A lone tryptophan, the only one in the target's sequence, lay on a helix at the edge of the binding site. The target was a TPM domain-containing protein from Bacteroidota, possibly a single domain of it, and its partner was a designed minibinder of 66 residues. Every structure and every effect on binding described here was inferred by computation, and none was measured.

Target sequence: MAEKLFSPEQKKEIVSAIQRAETMTSGEIQVHIENTCKGDVLDRAAEVFESLKMYQTKDRNGVLIYLAVKDQKFAILGDAGINSKVPNGFWEDTKNLMAGFFRQGKFSQGLIEGIQHAGCQLSTHFPYDAEGDQNELSDEISFG

Starting binder: MTDKEKLKLAFEFLKEHREEFEKLAKKFGVSFDRVVRFVARRALISENPEAFKETAFAFLLNFEYK

Structure prediction before any mutation:
Amino acid sequence: MAEKLFSPEQKKEIVSAIQRAETMTSGEIQVHIENTCKGDVLDRAAEVFESLKMYQTKDRNGVLIYLAVKDQKFAILGDAGINSKVPNGFWEDTKNLMAGFFRQGKFSQGLIEGIQHAGCQLSTHFPYDAEGDQNELSDEISFG
Amino acid sequence: MTDKEKLKLAFEFLKEHREEFEKLAKKFGVSFDRVVRFVARRALISENPEAFKETAFAFLLNFEYK
């Protein structure tokens, strides 16, 4: 359903942004998109985070970007490792950047910018470790 | 597990990690009560106690846009 709001090219661009960010860090970024969010968006994002097993990173550095397009809600959920490292106000800044695009209906652009913004922080605090790093989670977009 | 057992687990976990959850509340500018409610809901919704404990610290602001 929500998948139909994105062209094949837009989906490829989002996946490429995830892949580029993950080449610079041991952290993992996932995107989950659905039309509507039952209840509180943070609770739903946490439920998705759990179902995608995003807590299973070595450094607790998974980041979920959740978007409910028709409800006009999104959330950015970081695991304990990345949350302990980011400066105060960073996720608020990421939110403001992404919300600006979403208000214009530029959903793929907003997701890509959010991915890049989160990726910079992940690479700063959890740089890529060529010796032991593997992609621990899927790069594909999760649709609900 | 019953909901009563899940809530007991959540409050024991909050007590065990109180300082960590207080730091989390301060970092994100939310009340400790908001954190308590989130953790309680995580315990009620989570697949099992291990998943609850692993996701209780995954926390960020929710956002709306219009």

In the starting model, the binder's second and third helices lay against the target helix bearing L42, A46, F49 and E50. A binder loop then led into a terminal strand that paired with the target's strand around F74, near the tryptophan, W91. Each step made one or more substitutions in the parent, the best binder up to that point.

The first step was A58->L, in the binder's loop, where alanine touched target F49 and L77. Computed binding went up, and the variant became the parent. Leucine kept both contacts and reached target A46 and D79 as well. It probably filled a largely nonpolar hollow that a methyl group had left partly empty, enough to outweigh the loss of a neighboring backbone hydrogen bond to target G78.

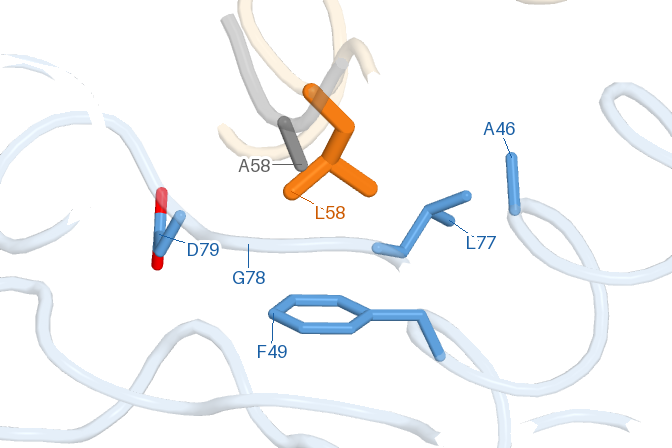
A58->L among target A46, F49, L77, G78 and D79, with the old side chain in gray, the new one in orange and target residues in blue. Only one of the repeated predictions is pictured each time, with dashes for its possible hydrogen bonds; some don't hold up in repeat predictions, and the text doesn't count them.

Next came F59->I + N62->L + Y65->H. In the loop, F59 touched target L42 and made a backbone hydrogen bond to N83. On the strand, N62 touched target V41, while Y65 sat in a pocket lined by target L67, Q72, K73, F74, A99, F102, R103 and F107, and hydrogen-bonded to the backbone of V69. The combination sent computed binding down and was dropped. I59 touched only target N83, L62 stayed on V41, and H65 retained just Q72 and R103. The smaller, more polar ring may have underfilled the pocket, although its effect was not isolated.

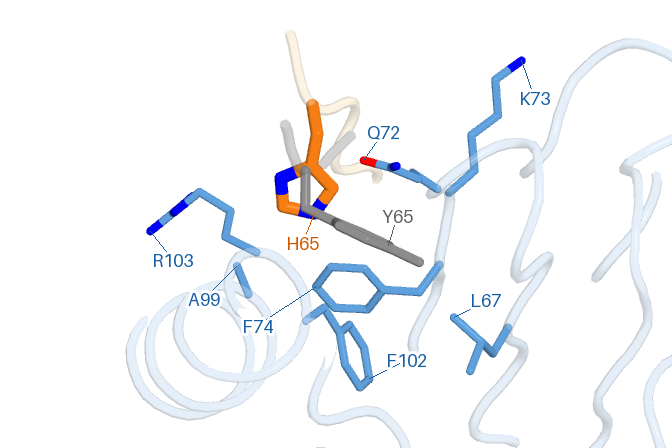
Y65->H with target L67, Q72, K73, F74, A99, F102 and R103.

K66->N altered the binder's last residue, which rested against target Q72. Computed binding stayed about level, so the parent stood. Asparagine only grazed that glutamine, suggesting that the lysine's contact had counted for little.

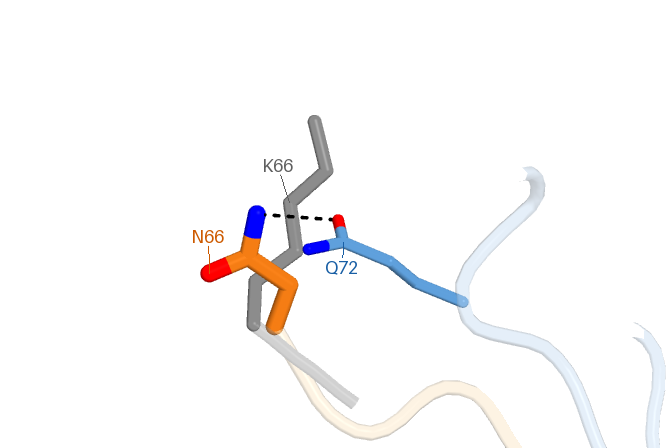
K66->N beside target Q72.

The following step was E47->I + L60->M + E64->Q. Binder E47, in the loop between the second and third helices, formed a salt bridge with target K53 but also lay near the like-charged target E50. L60 touched target I76, L77, G78 and W91, and E64 lay along target K73. Computed binding went down, and none of these was kept. Isoleucine gave up the salt bridge, methionine touched only target L42 and L77, and glutamine met K73 without a complementary charge. Any of the three could have contributed.

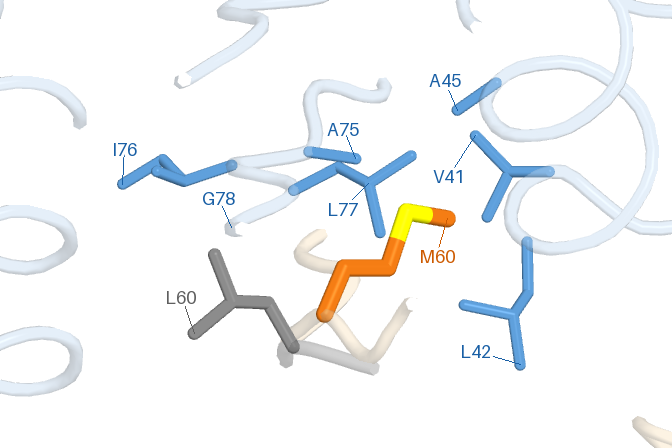
L60->M near target V41, L42, I76, L77 and G78.

In R41->Q + E47->K + N62->S, the residues replaced were a second-helix arginine salt-bridged to target D43, the glutamate near target E50 and K53, and the asparagine on target V41. Up went computed binding, and all three passed into the new parent. Q41 still touched target D43, K47 kept a backbone hydrogen bond to target E50, and S62 reached both V41 and L42. Two salt bridges vanished, but binder R34 gained one with target D40, and binder F57 gained a backbone hydrogen bond to N83. Relief of the repulsion with target E50 may have helped, though the isoleucine variant had removed that too, and no single substitution could be credited.

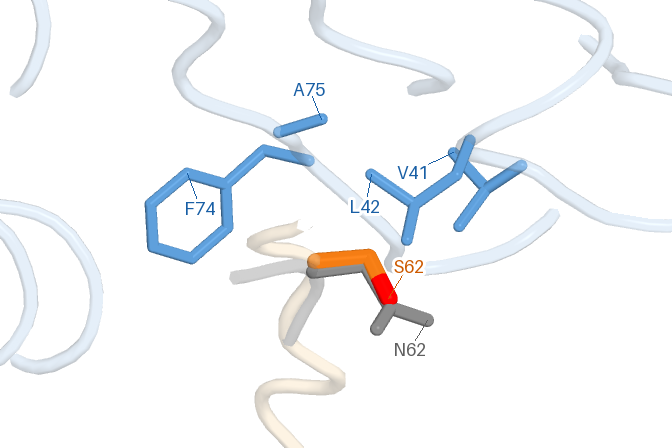
N62->S with target V41, L42, F74 and A75.

L61->H + Y65->W + K66->N worked on the binder's strand and tip. L61 paired through its backbone with target I76, Y65 occupied its pocket, and K66 touched target Q72. There was little change in computed binding, and the parent was retained. H61 lost the pairing and N66 made only glancing contacts. W65 kept most of the pocket contacts and hydrogen-bonded to the backbone of target F102 instead of V69.

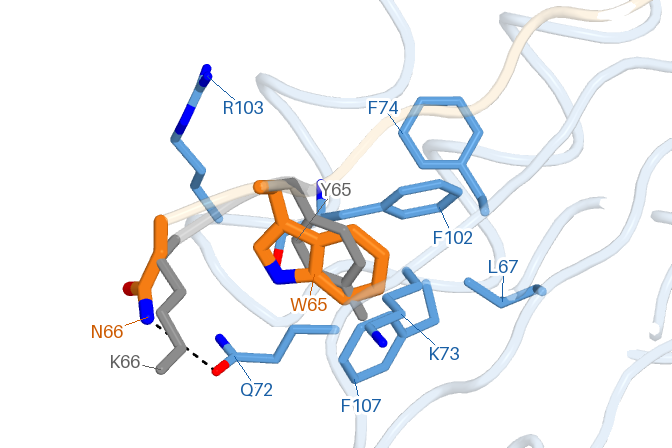
Y65->W + K66->N with target L67, Q72, K73, F74, F102, R103 and F107.

Y65->W was then made alone, replacing the ring that lay among target L67, F74, F102 and F107. Again computed binding held steady, leaving tyrosine in the parent. Tryptophan lost touch with target A99 and made the same exchange of hydrogen bonds. The pocket apparently accepted either large ring, each with a donor for a backbone carbonyl.

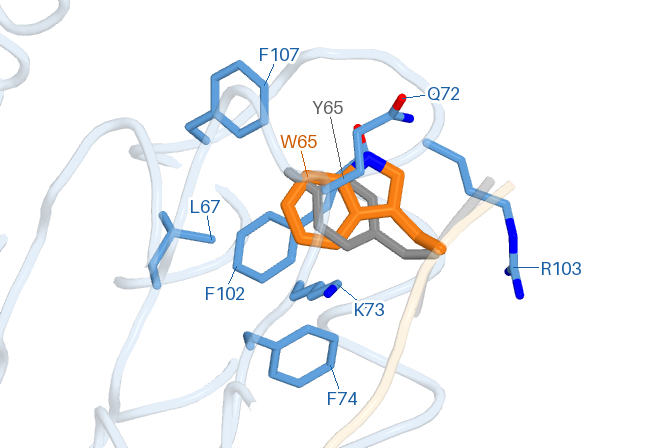
Y65->W in the pocket formed by target L67, Q72, K73, F74, F102, R103 and F107.

The same substitution recurred in E54->A + F59->E + Y65->W. E54, on the third helix, touched target Y55 and formed a salt bridge with R60. F59 by now merely brushed target L42, L77, G78 and N83, and Y65 was still in its pocket. This step took computed binding up and supplied the next parent. A54 gave up the salt bridge but kept the Y55 contact and a backbone hydrogen bond to R60. E59 hydrogen-bonded to target W91 and, through both backbone and side chain, to the backbone of G78. W65 added a further hydrogen bond to target Q72. Since tryptophan alone had been neutral, the glutamate's polar network was a plausible source of the gain, though it was never separated from its companions.

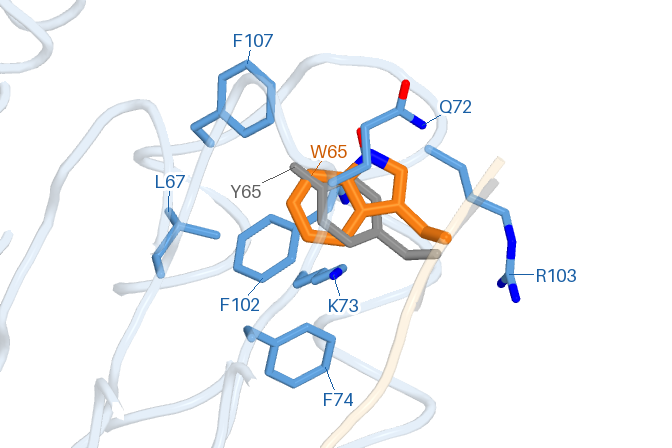
Y65->W surrounded by target L67, Q72, K73, F74, F102, R103 and F107.

W65->F replaced the ring that filled the pocket and donated a hydrogen bond to the backbone of target F102. With phenylalanine, computed binding went down, so tryptophan stayed. The new ring touched the same residues, but the bond to F102 and the extra one to Q72 were gone. Aromatic packing seemed to work best with a polar anchor, which tyrosine and tryptophan both offered.

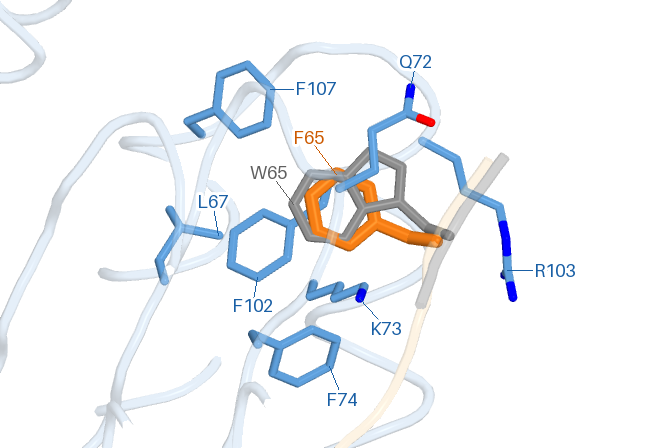
W65->F with target L67, Q72, K73, F74, F102, R103 and F107.

L9->A + I45->T + L61->H involved a first-helix leucine with no lasting target contact, a second-helix isoleucine resting on target E47, and the strand leucine that paired with target I76 and touched W91. Computed binding moved down, and the variant was set aside. H61 preserved both interactions, T45 lost its contact, and A9 made none. That lost contact, or looser packing within the binder around the smaller alanine, could have been responsible.

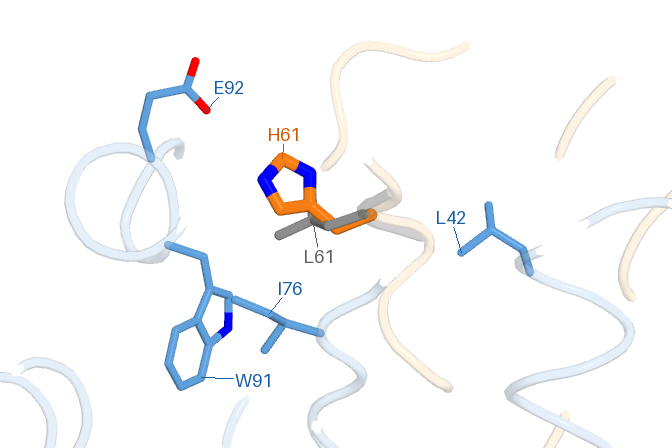
L61->H near target L42, I76, W91 and E92.

Another step combined R42->K + L58->I + S62->D. Binder R42 touched target A46 and formed a salt bridge with E50, L58 lay on target A46, F49 and D79, and S62 touched target L42. Computed binding went far down, and the parent remained. No reliable placement of the binder emerged, so its new contacts were unknown. A shorter cation, a differently branched side chain in the hollow and a charge beside a leucine were all possible liabilities.

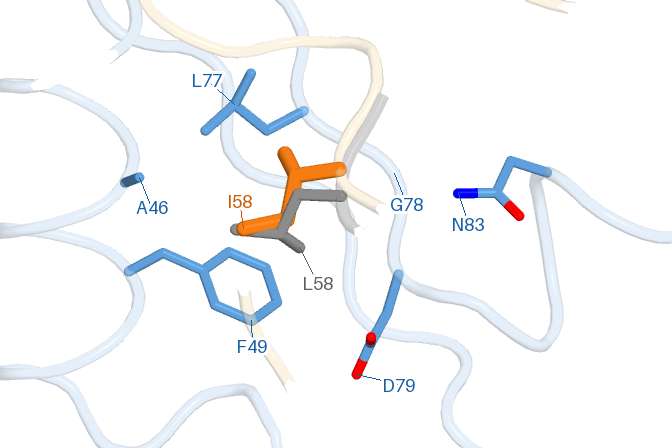
L58->I, with the variant laid onto the parent's pose, among target A46, F49, L77, G78, D79 and N83.

E64->D shortened the strand residue lying along target K73 by one methylene. It brought computed binding down and was not adopted. Aspartate still touched K73, but binder W65 shifted, gaining contacts with target V69 and A99 while losing its extra hydrogen bond to Q72. Negative charge alone was apparently not enough at this position.

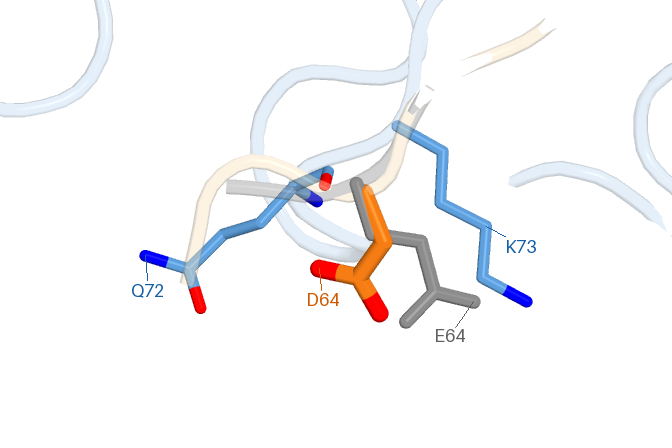
E64->D beside target Q72 and K73.

In R37->E + I45->T + K66->N, the second-helix arginine skimmed target D40 and D43, the isoleucine touched target E47, and the lysine skimmed target Q72 and R103. Computed binding went down sharply, and the set was discarded. E37 made no lasting contact, T45 stayed on target E47, N66 grazed Q72, and binder E59 lost touch with N83. These small shifts hardly explained so large a drop. Reversing a charge near two target aspartates was a likely cause, since repulsion needs no direct contact.

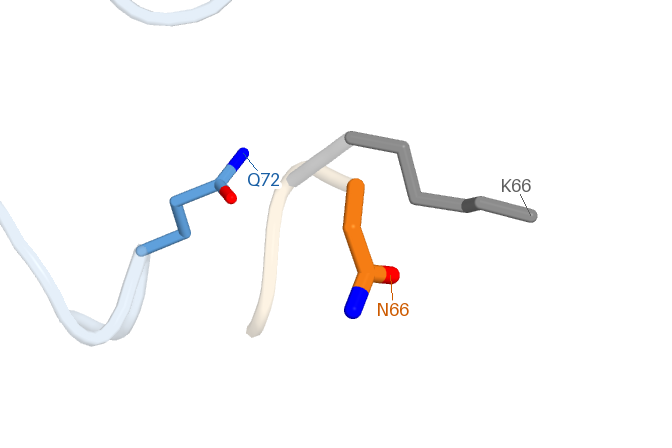
K66->N next to target Q72.

V30->L + L61->H + K66->N changed a loop valine with no regular target contact, the leucine on target I76 and W91, and the loosely held terminal lysine. The step left computed binding essentially where it was, and the parent with it. L30 just reached target L42, while H61 and N66 reproduced the old contacts. This suggested that histidine had not been the main problem alongside L9->A + I45->T.

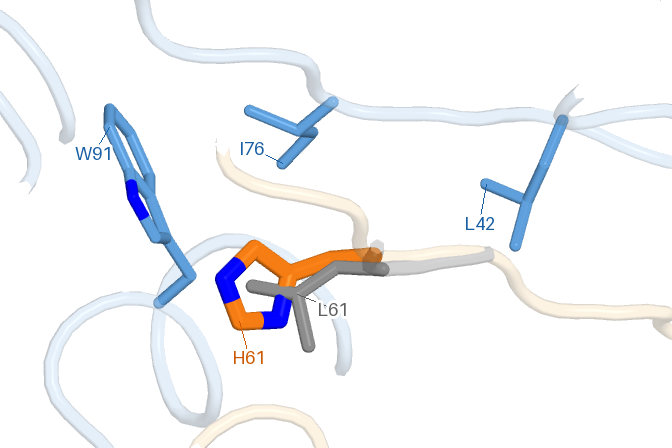
L61->H with target L42, I76 and W91.

E64->Y put an aromatic ring in place of the glutamate against target K73. Down went computed binding, and glutamate was kept. Tyrosine touched K73 too, but, as with aspartate, binder W65 lost its extra hydrogen bond to Q72. Glutamate's length and charge together may have best steadied this end of the strand.

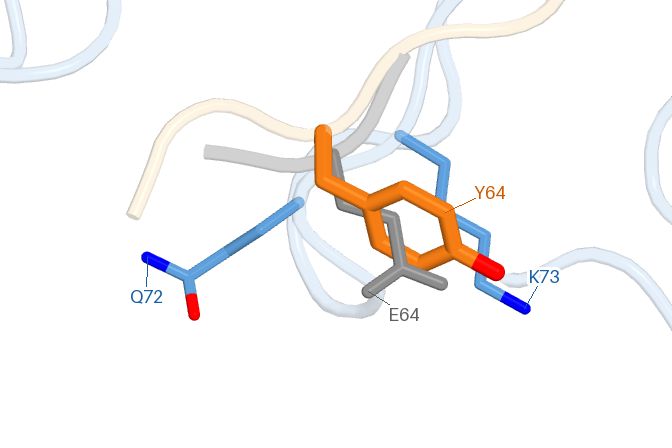
E64->Y beside target Q72 and K73.

F38->K + F57->Q + E64->V replaced a second-helix ring resting on target A46, a loop phenylalanine whose backbone bonded to target N83, and the glutamate on target K73. Computed binding went down steeply, so the parent was unchanged. The complex could not be modelled with confidence. Exchanging two nonpolar rings for polar side chains may have disturbed the interface or the binder's own fold, on top of any cost from losing E64.

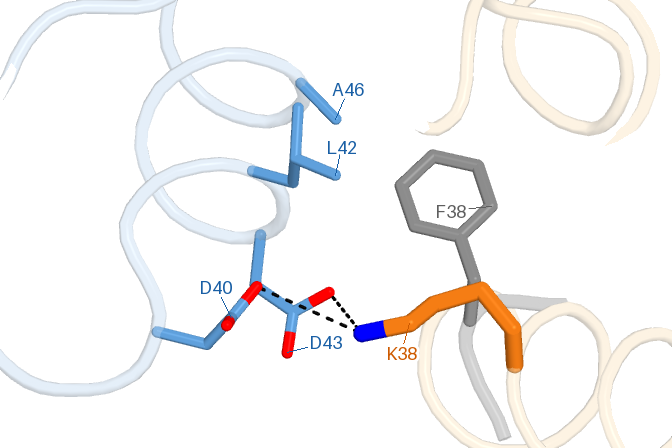
F38->K near target D40, L42, D43 and A46.

R37->I + L58->F + F63->A altered the arginine near target D40 and D43, the leucine in the hollow, and a strand phenylalanine that paired with target F74 and touched K95, A99 and R103. Here computed binding went a long way down, and the variant was rejected. With no dependable model of the complex, the cause stayed uncertain. Phenylalanine may have crowded the hollow, alanine may have left a cavity by target F74, and a favorable charge had been removed.

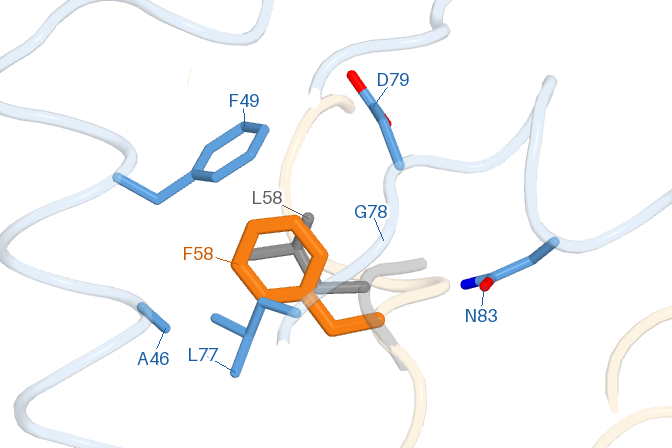
L58->F among target A46, F49, L77, G78, D79 and N83.

The best design overall was therefore the parent carrying R41->Q + E47->K + E54->A + A58->L + F59->E + N62->S + Y65->W. Its computed binding was far above that of the starting binder, and its interface was predicted with confidence.

Final binder: MTDKEKLKLAFEFLKEHREEFEKLAKKFGVSFDRVVRFVAQRALISKNPEAFKATAFLELLSFEWK

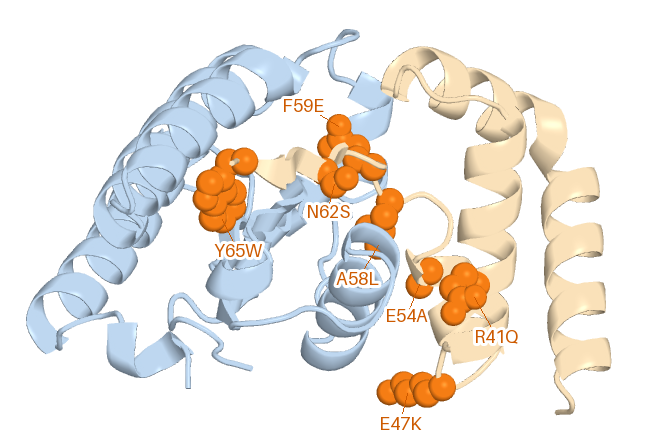
The whole final complex, with the target in pale blue, the binder in pale orange and the side chains that differ from the start as orange spheres.

The predictions favored a binder strand paired, through positions 61, 63 and 65, with target I76, F74 and Q72. Single substitutions gave the clearest preferences: leucine over alanine at binder position 58, against target A46 and F49; glutamate over aspartate or tyrosine at 64, along target K73; and a large ring with a hydrogen-bond donor at 65, tryptophan or tyrosine, in the pocket by target F102. Combined substitutions gave weaker support to a glutamate at 59 bonding to target G78 and W91, phenylalanines at 38 and 63, serine at 62, and arginines at 37 and 42 facing the target's acidic D40, D43 and E50. Position 66 appeared tolerant, as did the side chain at 61. The predictions argued against a ring without a donor at 65 and, less certainly, against acidic residues at 37 or 62, isoleucine or phenylalanine at 58, and the loss of the aromatic side chains at 38, 57 and 63.